Editing a nanobody against PipB

The surface this nanobody covers on PipB, a secreted effector protein from Acaryochloris thomasi, is made mostly of neighbouring loops. It mixes small and hydrophobic side chains with asparagines and a few charges. All structures and binding outcomes here come from computation, not measurement.

Target: MNYRALLALTLFPLLLGSVAQAENPDHVKKLLKSGRCSKCDLTGADLAAANLRKANLQGADLTNANLNLADLTGANLSDANLTGASLVFVDFTGATLNGAQLTDAVIEGGDQFGRAGSFDKATLPNGIEARP

Starting nanobody: QVQLQESGGGLVQPGGSLRLSCAASGRIFEDDLASWFRQAPGKEREFVAVASGRGDKTFYADSVQGRFTVSRDDAKNTVYLQMNSLKPEDTAVYYCAILRERSRNKYYRYWGQGTQVTVSS

This is the structural model for those sequences.
Amino acid sequence: MNYRALLALTLFPLLLGSVAQAENPDHVKKLLKSGRCSKCDLTGADLAAANLRKANLQGADLTNANLNLADLTGANLSDANLTGASLVFVDFTGATLNGAQLTDAVIEGGDQFGRAGSFDKATLPNGIEARP
Amino acid sequence: QVQLQESGGGLVQPGGSLRLSCAASGRIFEDDLASWFRQAPGKEREFVAVASGRGDKTFYADSVQGRFTVSRDDAKNTVYLQMNSLKPEDTAVYYCAILRERSRNKYYRYWGQGTQVTVSS
């Protein structure tokens, strides 16, 4: 009995390297309430049509998230993982996407990256790195 | 499969209004993206407006912002485009489209047949 409790406690802190955090409903609530979710686990999150203006999502894991029609104007997505995310008709006006991973992201609806503030070193949906 | 049929096009004077309807042969799901595109003679098809059933979110091309309103009535499987303050450059064939997820983050788009809108100067 105590061994299982000790294992659960030791598993939380024992990882030797960085591991991606799994989706956490509390992180989704934090994002929607405060707009601040740096390095959060938002994997697979349903954020369709969300108001994320000026949100801080630096380094967040948005793998396979649904962001269709989300308002990300002015948001910080630097180093965010958007692999496989759905970004149909997302407003990226003034957003920062430096170093973001967009491999296999679904993007449709005009010139979304032409309106972004920056995307230096982002990995584009086709897997090619954007260079300064 | 969804079949889409537009109606409500026609000839109108500059400054006038038209309301386009798009009847779907099946259900429009809440997560479907219902959109309008247009194609003027000699130009590529361009985006006009889109509505999600979720959160009543809409998005418009800059050229129509403030003049056009997209809406949807999912109970009637119908999408609308209210076009006000029409200009000659709005002359085009207008197409309704539904973008639907078939599997996680993989989409299929259904197109209507188009309806002609002509704004004569």

Residues are numbered sequentially along each chain, not by an antibody scheme. Every edit is in the binder, and each design is compared with the baseline, the best design so far.

1. This design changes S to T at position 52 in CDR2, along with L to F at 99 and R to E at 104 in CDR3. The starting nanobody has no reliable placement on the target, so the old residues have no assigned partners. Do these edits reduce predicted binding? Yes, they reduce it. The placement remains uncertain, leaving no contacts to explain the drop, and the starting sequence stays as the baseline.

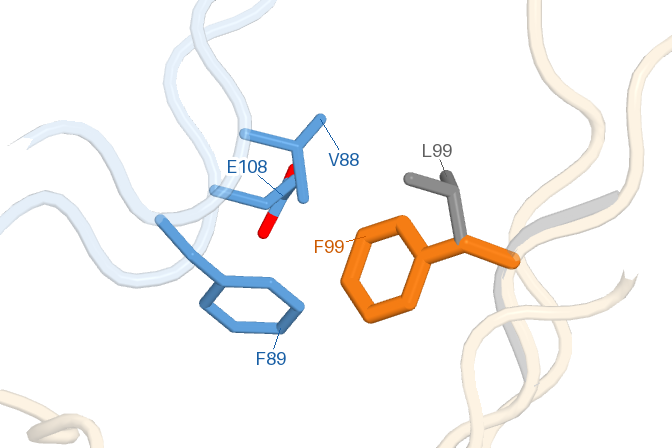
L to F at position 99 is shown near target V88, F89 and E108, with the old binder laid onto the new pose, the old side chain gray, the new one orange and target residues blue. Each close-up shows one of several predicted models, with close polar atoms joined by dashes; the text goes by what most predictions agree on, which may be fewer bonds.

2. The edits are L to A at position 33 in CDR1 and R to I at 109 in CDR3, again with no known contacts. Which direction does predicted binding move? Downward. The model still cannot settle where the binder sits, so the cause is unclear. Both edits are dropped.

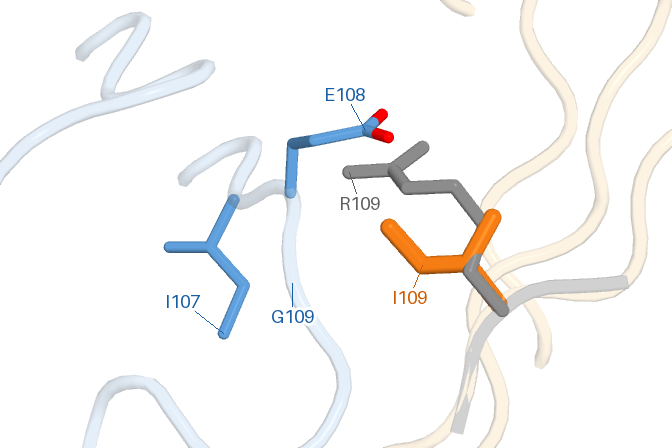
R to I at position 109 is shown near target I107, E108 and G109, with the old binder laid onto the new pose.

3. Here L goes to F at position 33 and G to Y at 55 in CDR2, neither old residue having a defined partner. True or false: this variant is predicted to bind less tightly than the baseline. False; it is predicted to bind far more tightly. A clear pose emerges, with F33 against target N68, L69, V88 and F89, and Y55 on target A48, A49 and L69. The rings probably cover hydrophobic surface on either side of L69, though their separate shares are unknown. This becomes the baseline.

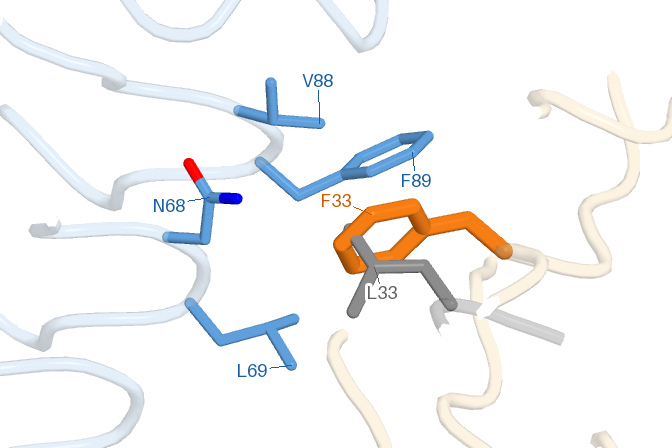
L to F at position 33 is shown with target N68, L69, V88 and F89.

4. The edit is N to F at position 105 in CDR3. The asparagine hydrogen-bonds to target S86 and the backbone of G84, and touches V106. Does this reduce predicted binding? No, it increases it. F105 lies across target A65, N66, A85 and S86. These mostly small residues likely offer a shallow bed for a ring, which outweighs the loss of the asparagine's bonds and of one from binder R104 to the G84 backbone. F105 joins the baseline.

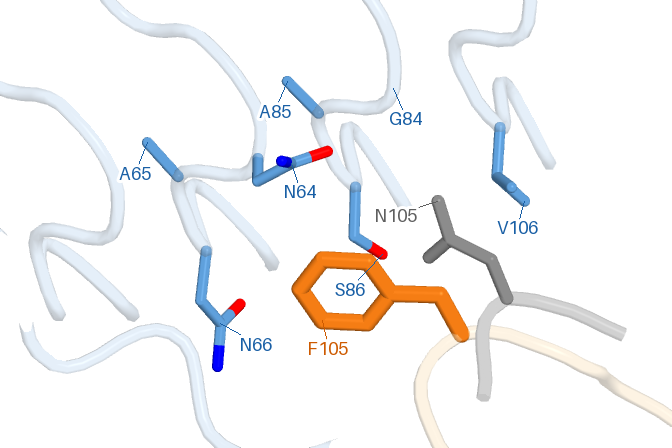
N to F at position 105 is shown with target A65, N66, G84, A85 and S86.

5. This design has Y to V at position 55, R to Y at 104 and F to S at 105. Y55 covers target A48, A49 and L69, R104 touches target A20 and bonds to the N64 backbone, and F105 fills its shallow bed. Which way does predicted binding go? Sharply downward. The binder no longer has a dependable pose. Removing two contacting rings is a plausible cause, but the three edits cannot be separated, and none is kept.

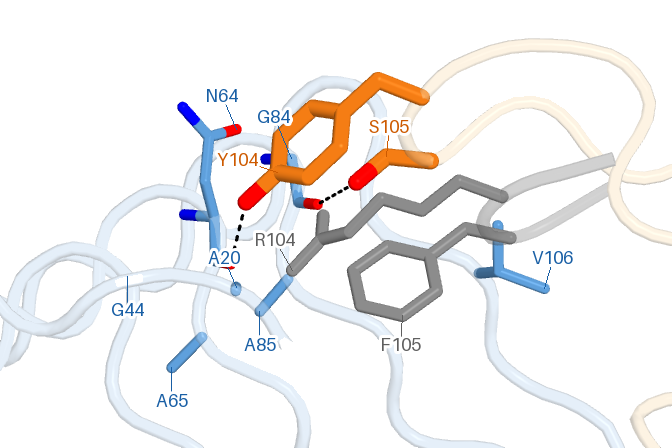
F to S at position 105 and R to Y at 104 are shown with target A20, N64, A65 and A85.

6. In CDR3, Y goes to R at position 107 and R to A at 109. Y107 hydrogen-bonds to target N68 and S86 and rests on V88 and V106, while R109 forms a salt bridge with target E108. True or false: the model expects weaker binding than for the baseline. True, much weaker. The placement becomes uncertain. A charge may suit the two valines poorly, and alanine cannot make the salt bridge, so either edit could contribute. The baseline stands.

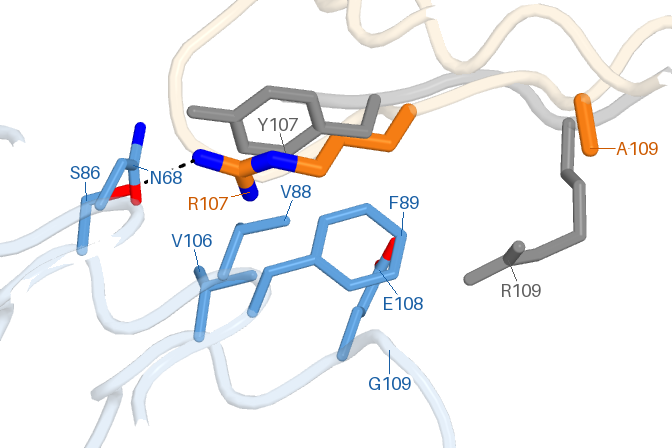
Y to R at position 107 and R to A at 109 are shown with target N68, S86, V88, V106 and E108.

7. The edit is S to W at position 52, where serine only grazes target L69. Does it reduce predicted binding? No, binding holds at about the same level. W52 meets target A48, N68 and L69, and binder F59 also reaches L69, but binder K57 loses its hydrogen bond to the L69 backbone. The gains and the loss may cancel. The baseline keeps S52.

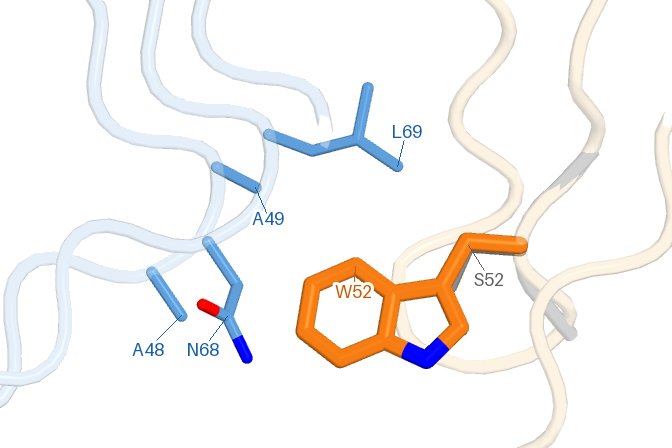
S to W at position 52 is shown with target A48, A49, N68 and L69.

8. This design changes F to Y at both position 59 in CDR2 and position 105. F59 touches target D91 and Q112, and F105 covers target A65, N66, A85 and S86. In which direction does computed binding move? Downward. Y59 hydrogen-bonds to D91 but leaves Q112. Y105 bonds to the target N64 backbone and keeps A85 and S86, but leaves A65 and N66. The new bonds may not repay the lost packing and the cost of taking hydroxyls out of water. Neither edit is kept.

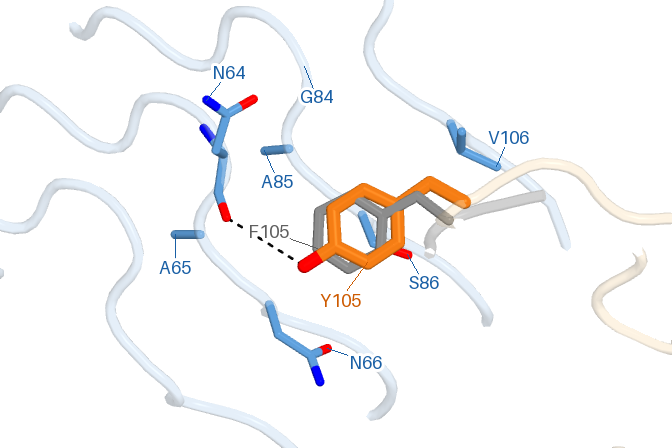
F to Y at position 105 is shown with target N64, A65, N66, A85 and S86.

9. Three CDR3 edits come together: F to N at position 105, Y to F at 107 and R to Y at 109. The old residues respectively cover the bed around target A65, bond to target N68 and S86, and pair with target E108. True or false: this variant is predicted to bind less tightly. True. N105 regains its bonds to target G84 and S86, F107 keeps only the two valines, and Y109 just brushes target F89, E108 and G109. Binder R104 also loses its bond to N64. Undoing the edit from design 4 probably explains part of the decline. The baseline is unchanged.

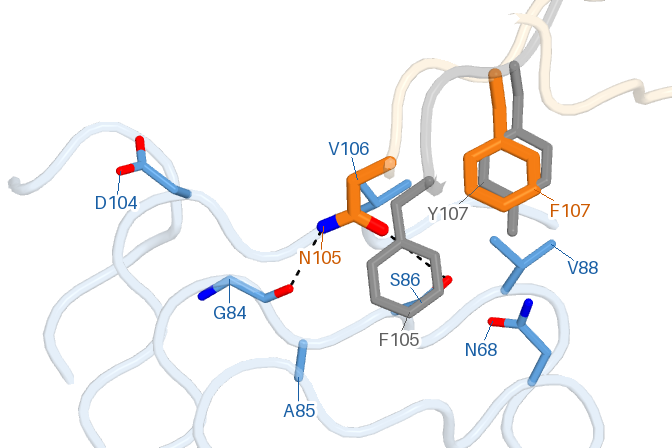
F to N at position 105 and Y to F at 107 are shown with target N68, G84, S86, V88 and V106.

10. Now Y to F at position 107 comes alone, removing the hydroxyl that bonds to target N68 and S86. Does this weaken predicted binding? No, it stays about level. F107 still rests on target V88 and V106, suggesting that the ring matters more here than the hydrogen bonds. Y107 remains in the baseline.

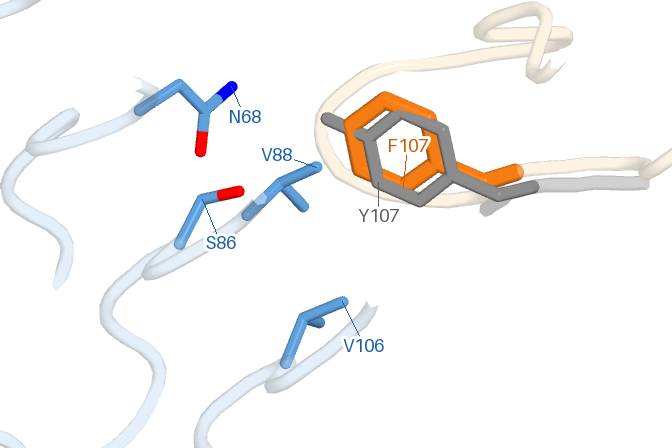
Y to F at position 107 is shown with target N68, S86, V88 and V106.

11. The edits are F to Q at position 33, F to R at 59 and R to I at 109. F33 contacts target N68, L69, V88 and F89, F59 touches target D91 and Q112, and R109 pairs with target E108. Where does predicted binding go? Steeply downward. No trustworthy pose remains. Polar glutamine seems a poor match for the hydrophobic patch under F33, although the other edits may share the blame. All three are discarded.

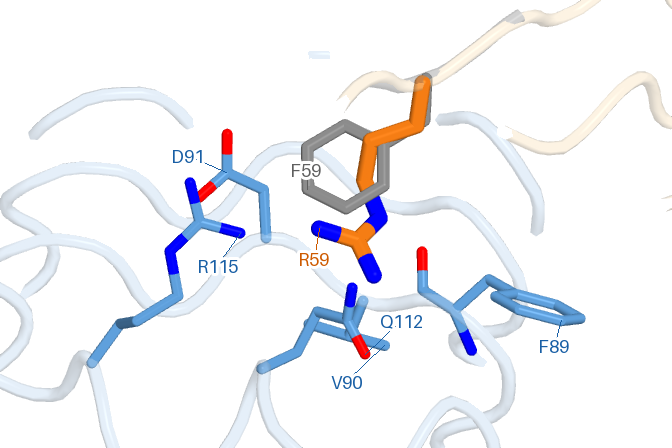
F to R at position 59 is shown near target D91, Q112 and R115, with the variant laid onto the earlier design's pose.

12. This design pairs F to Y at position 59 with R to N at 104. F59 lies against target D91 and Q112, and R104 reaches target A20 and the N64 backbone. True or false: modelled binding is weaker than the baseline's. True. Y59 shifts to touch and hydrogen-bond with target R115, while N104, perhaps too short, finds no lasting partner. Both designs with Y59 fall behind, but neither tests it alone. The baseline stays.

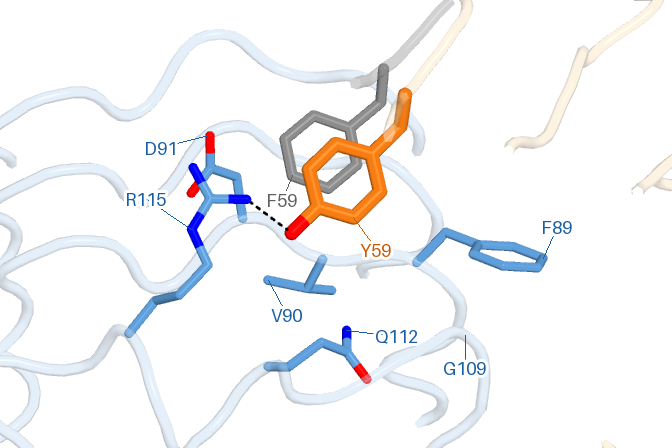
F to Y at position 59 is shown with target D91, Q112 and R115.

13. The edits are F to N at position 105 and Y to F at 107. F105 covers the bed around target A65, and Y107 contacts target N68, S86, V88 and V106. Do they reduce predicted binding? Yes, they do. N105 bonds to the target G84 backbone and touches V106, while F107 retains the valines. Since F107 alone makes little difference, losing the ring at 105 is the likely cause. Neither edit carries forward.

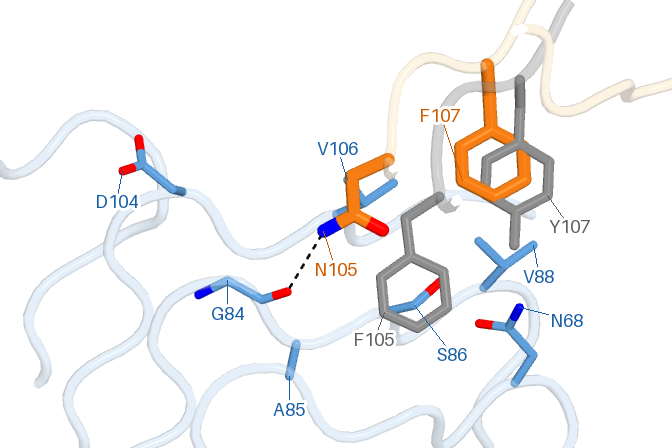
F to N at position 105 and Y to F at 107 are shown with target G84, A85, S86, V88 and V106.

14. The edit is Y to R at position 55, where tyrosine covers target A48, A49 and L69. Which direction does predicted binding take? Downward. R55 keeps both alanines and gains a salt bridge with target D46, but it leaves L69, and binder K57 loses its bond to that residue's backbone. An exposed charge pair apparently does not make up for the contacts around L69. Y55 stays.

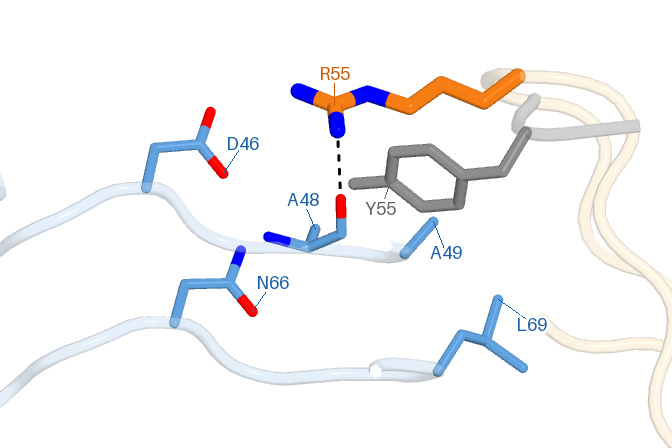
Y to R at position 55 is shown with target D46, A48, A49 and L69.

15. This design has R to K at position 54 in CDR2, with Y to K at 108 and R to W at 109 in CDR3. Binder R54 and Y108 have no stable target contacts, while R109 forms its salt bridge with target E108. True or false: this variant is predicted to bind less tightly than the baseline. False; it is predicted to bind more tightly. W109 packs against target F89 and hydrogen-bonds to E108, and neither lysine makes a lasting contact. Tryptophan offers both a broad ring and a hydrogen-bond donor, making it the likeliest source of the gain, though it is not tested alone. All three edits enter the baseline.

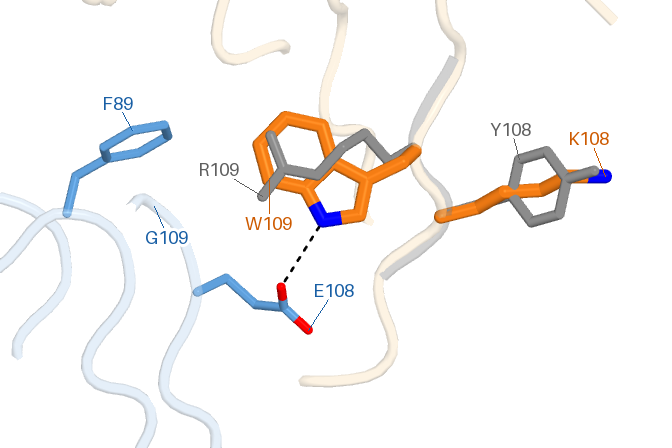
R to W at position 109 and Y to K at 108 are shown with target F89, E108 and G109.

Design 15 is the best overall, with a confidently modelled interface and far better predicted binding than the start. It carries F33, K54, Y55, F105, K108 and W109.

Final nanobody: QVQLQESGGGLVQPGGSLRLSCAASGRIFEDDFASWFRQAPGKEREFVAVASGKYDKTFYADSVQGRFTVSRDDAKNTVYLQMNSLKPEDTAVYYCAILRERSRFKYKWYWGQGTQVTVSS

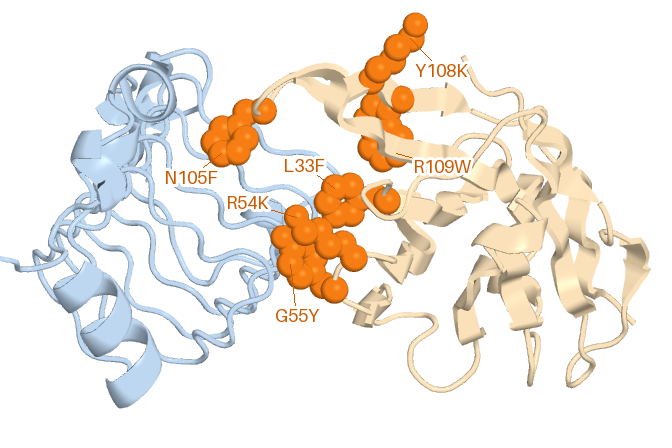
The final complex is shown with the target pale blue, the binder pale orange and the side chains that differ from the start as orange spheres.

On this target, the predictions favor aromatic side chains spread over the loops. Binder F33 covers the hydrophobic patch of target L69, V88 and F89, and Y55 covers target A48, A49 and L69. Position 105 favors phenylalanine over asparagine on the bed around target A65 and A85. Position 107 accepts tyrosine or phenylalanine against target V88 and V106, and the best design has tryptophan at 109 to engage both target F89 and E108.

Supporting these, binder F47 and V50 also meet target F89, F59 touches target D91, and L99 touches target E108. Binder K57 and R104 hydrogen-bond to the target backbone at L69 and N64, and framework D62 pairs with target R115.

The predictions discourage replacing the contacting rings with small, polar or charged side chains, even when a hydrogen bond or salt bridge comes in exchange. They give no support to extra bulk at 52, or to adding hydroxyls at 59 and 105 together.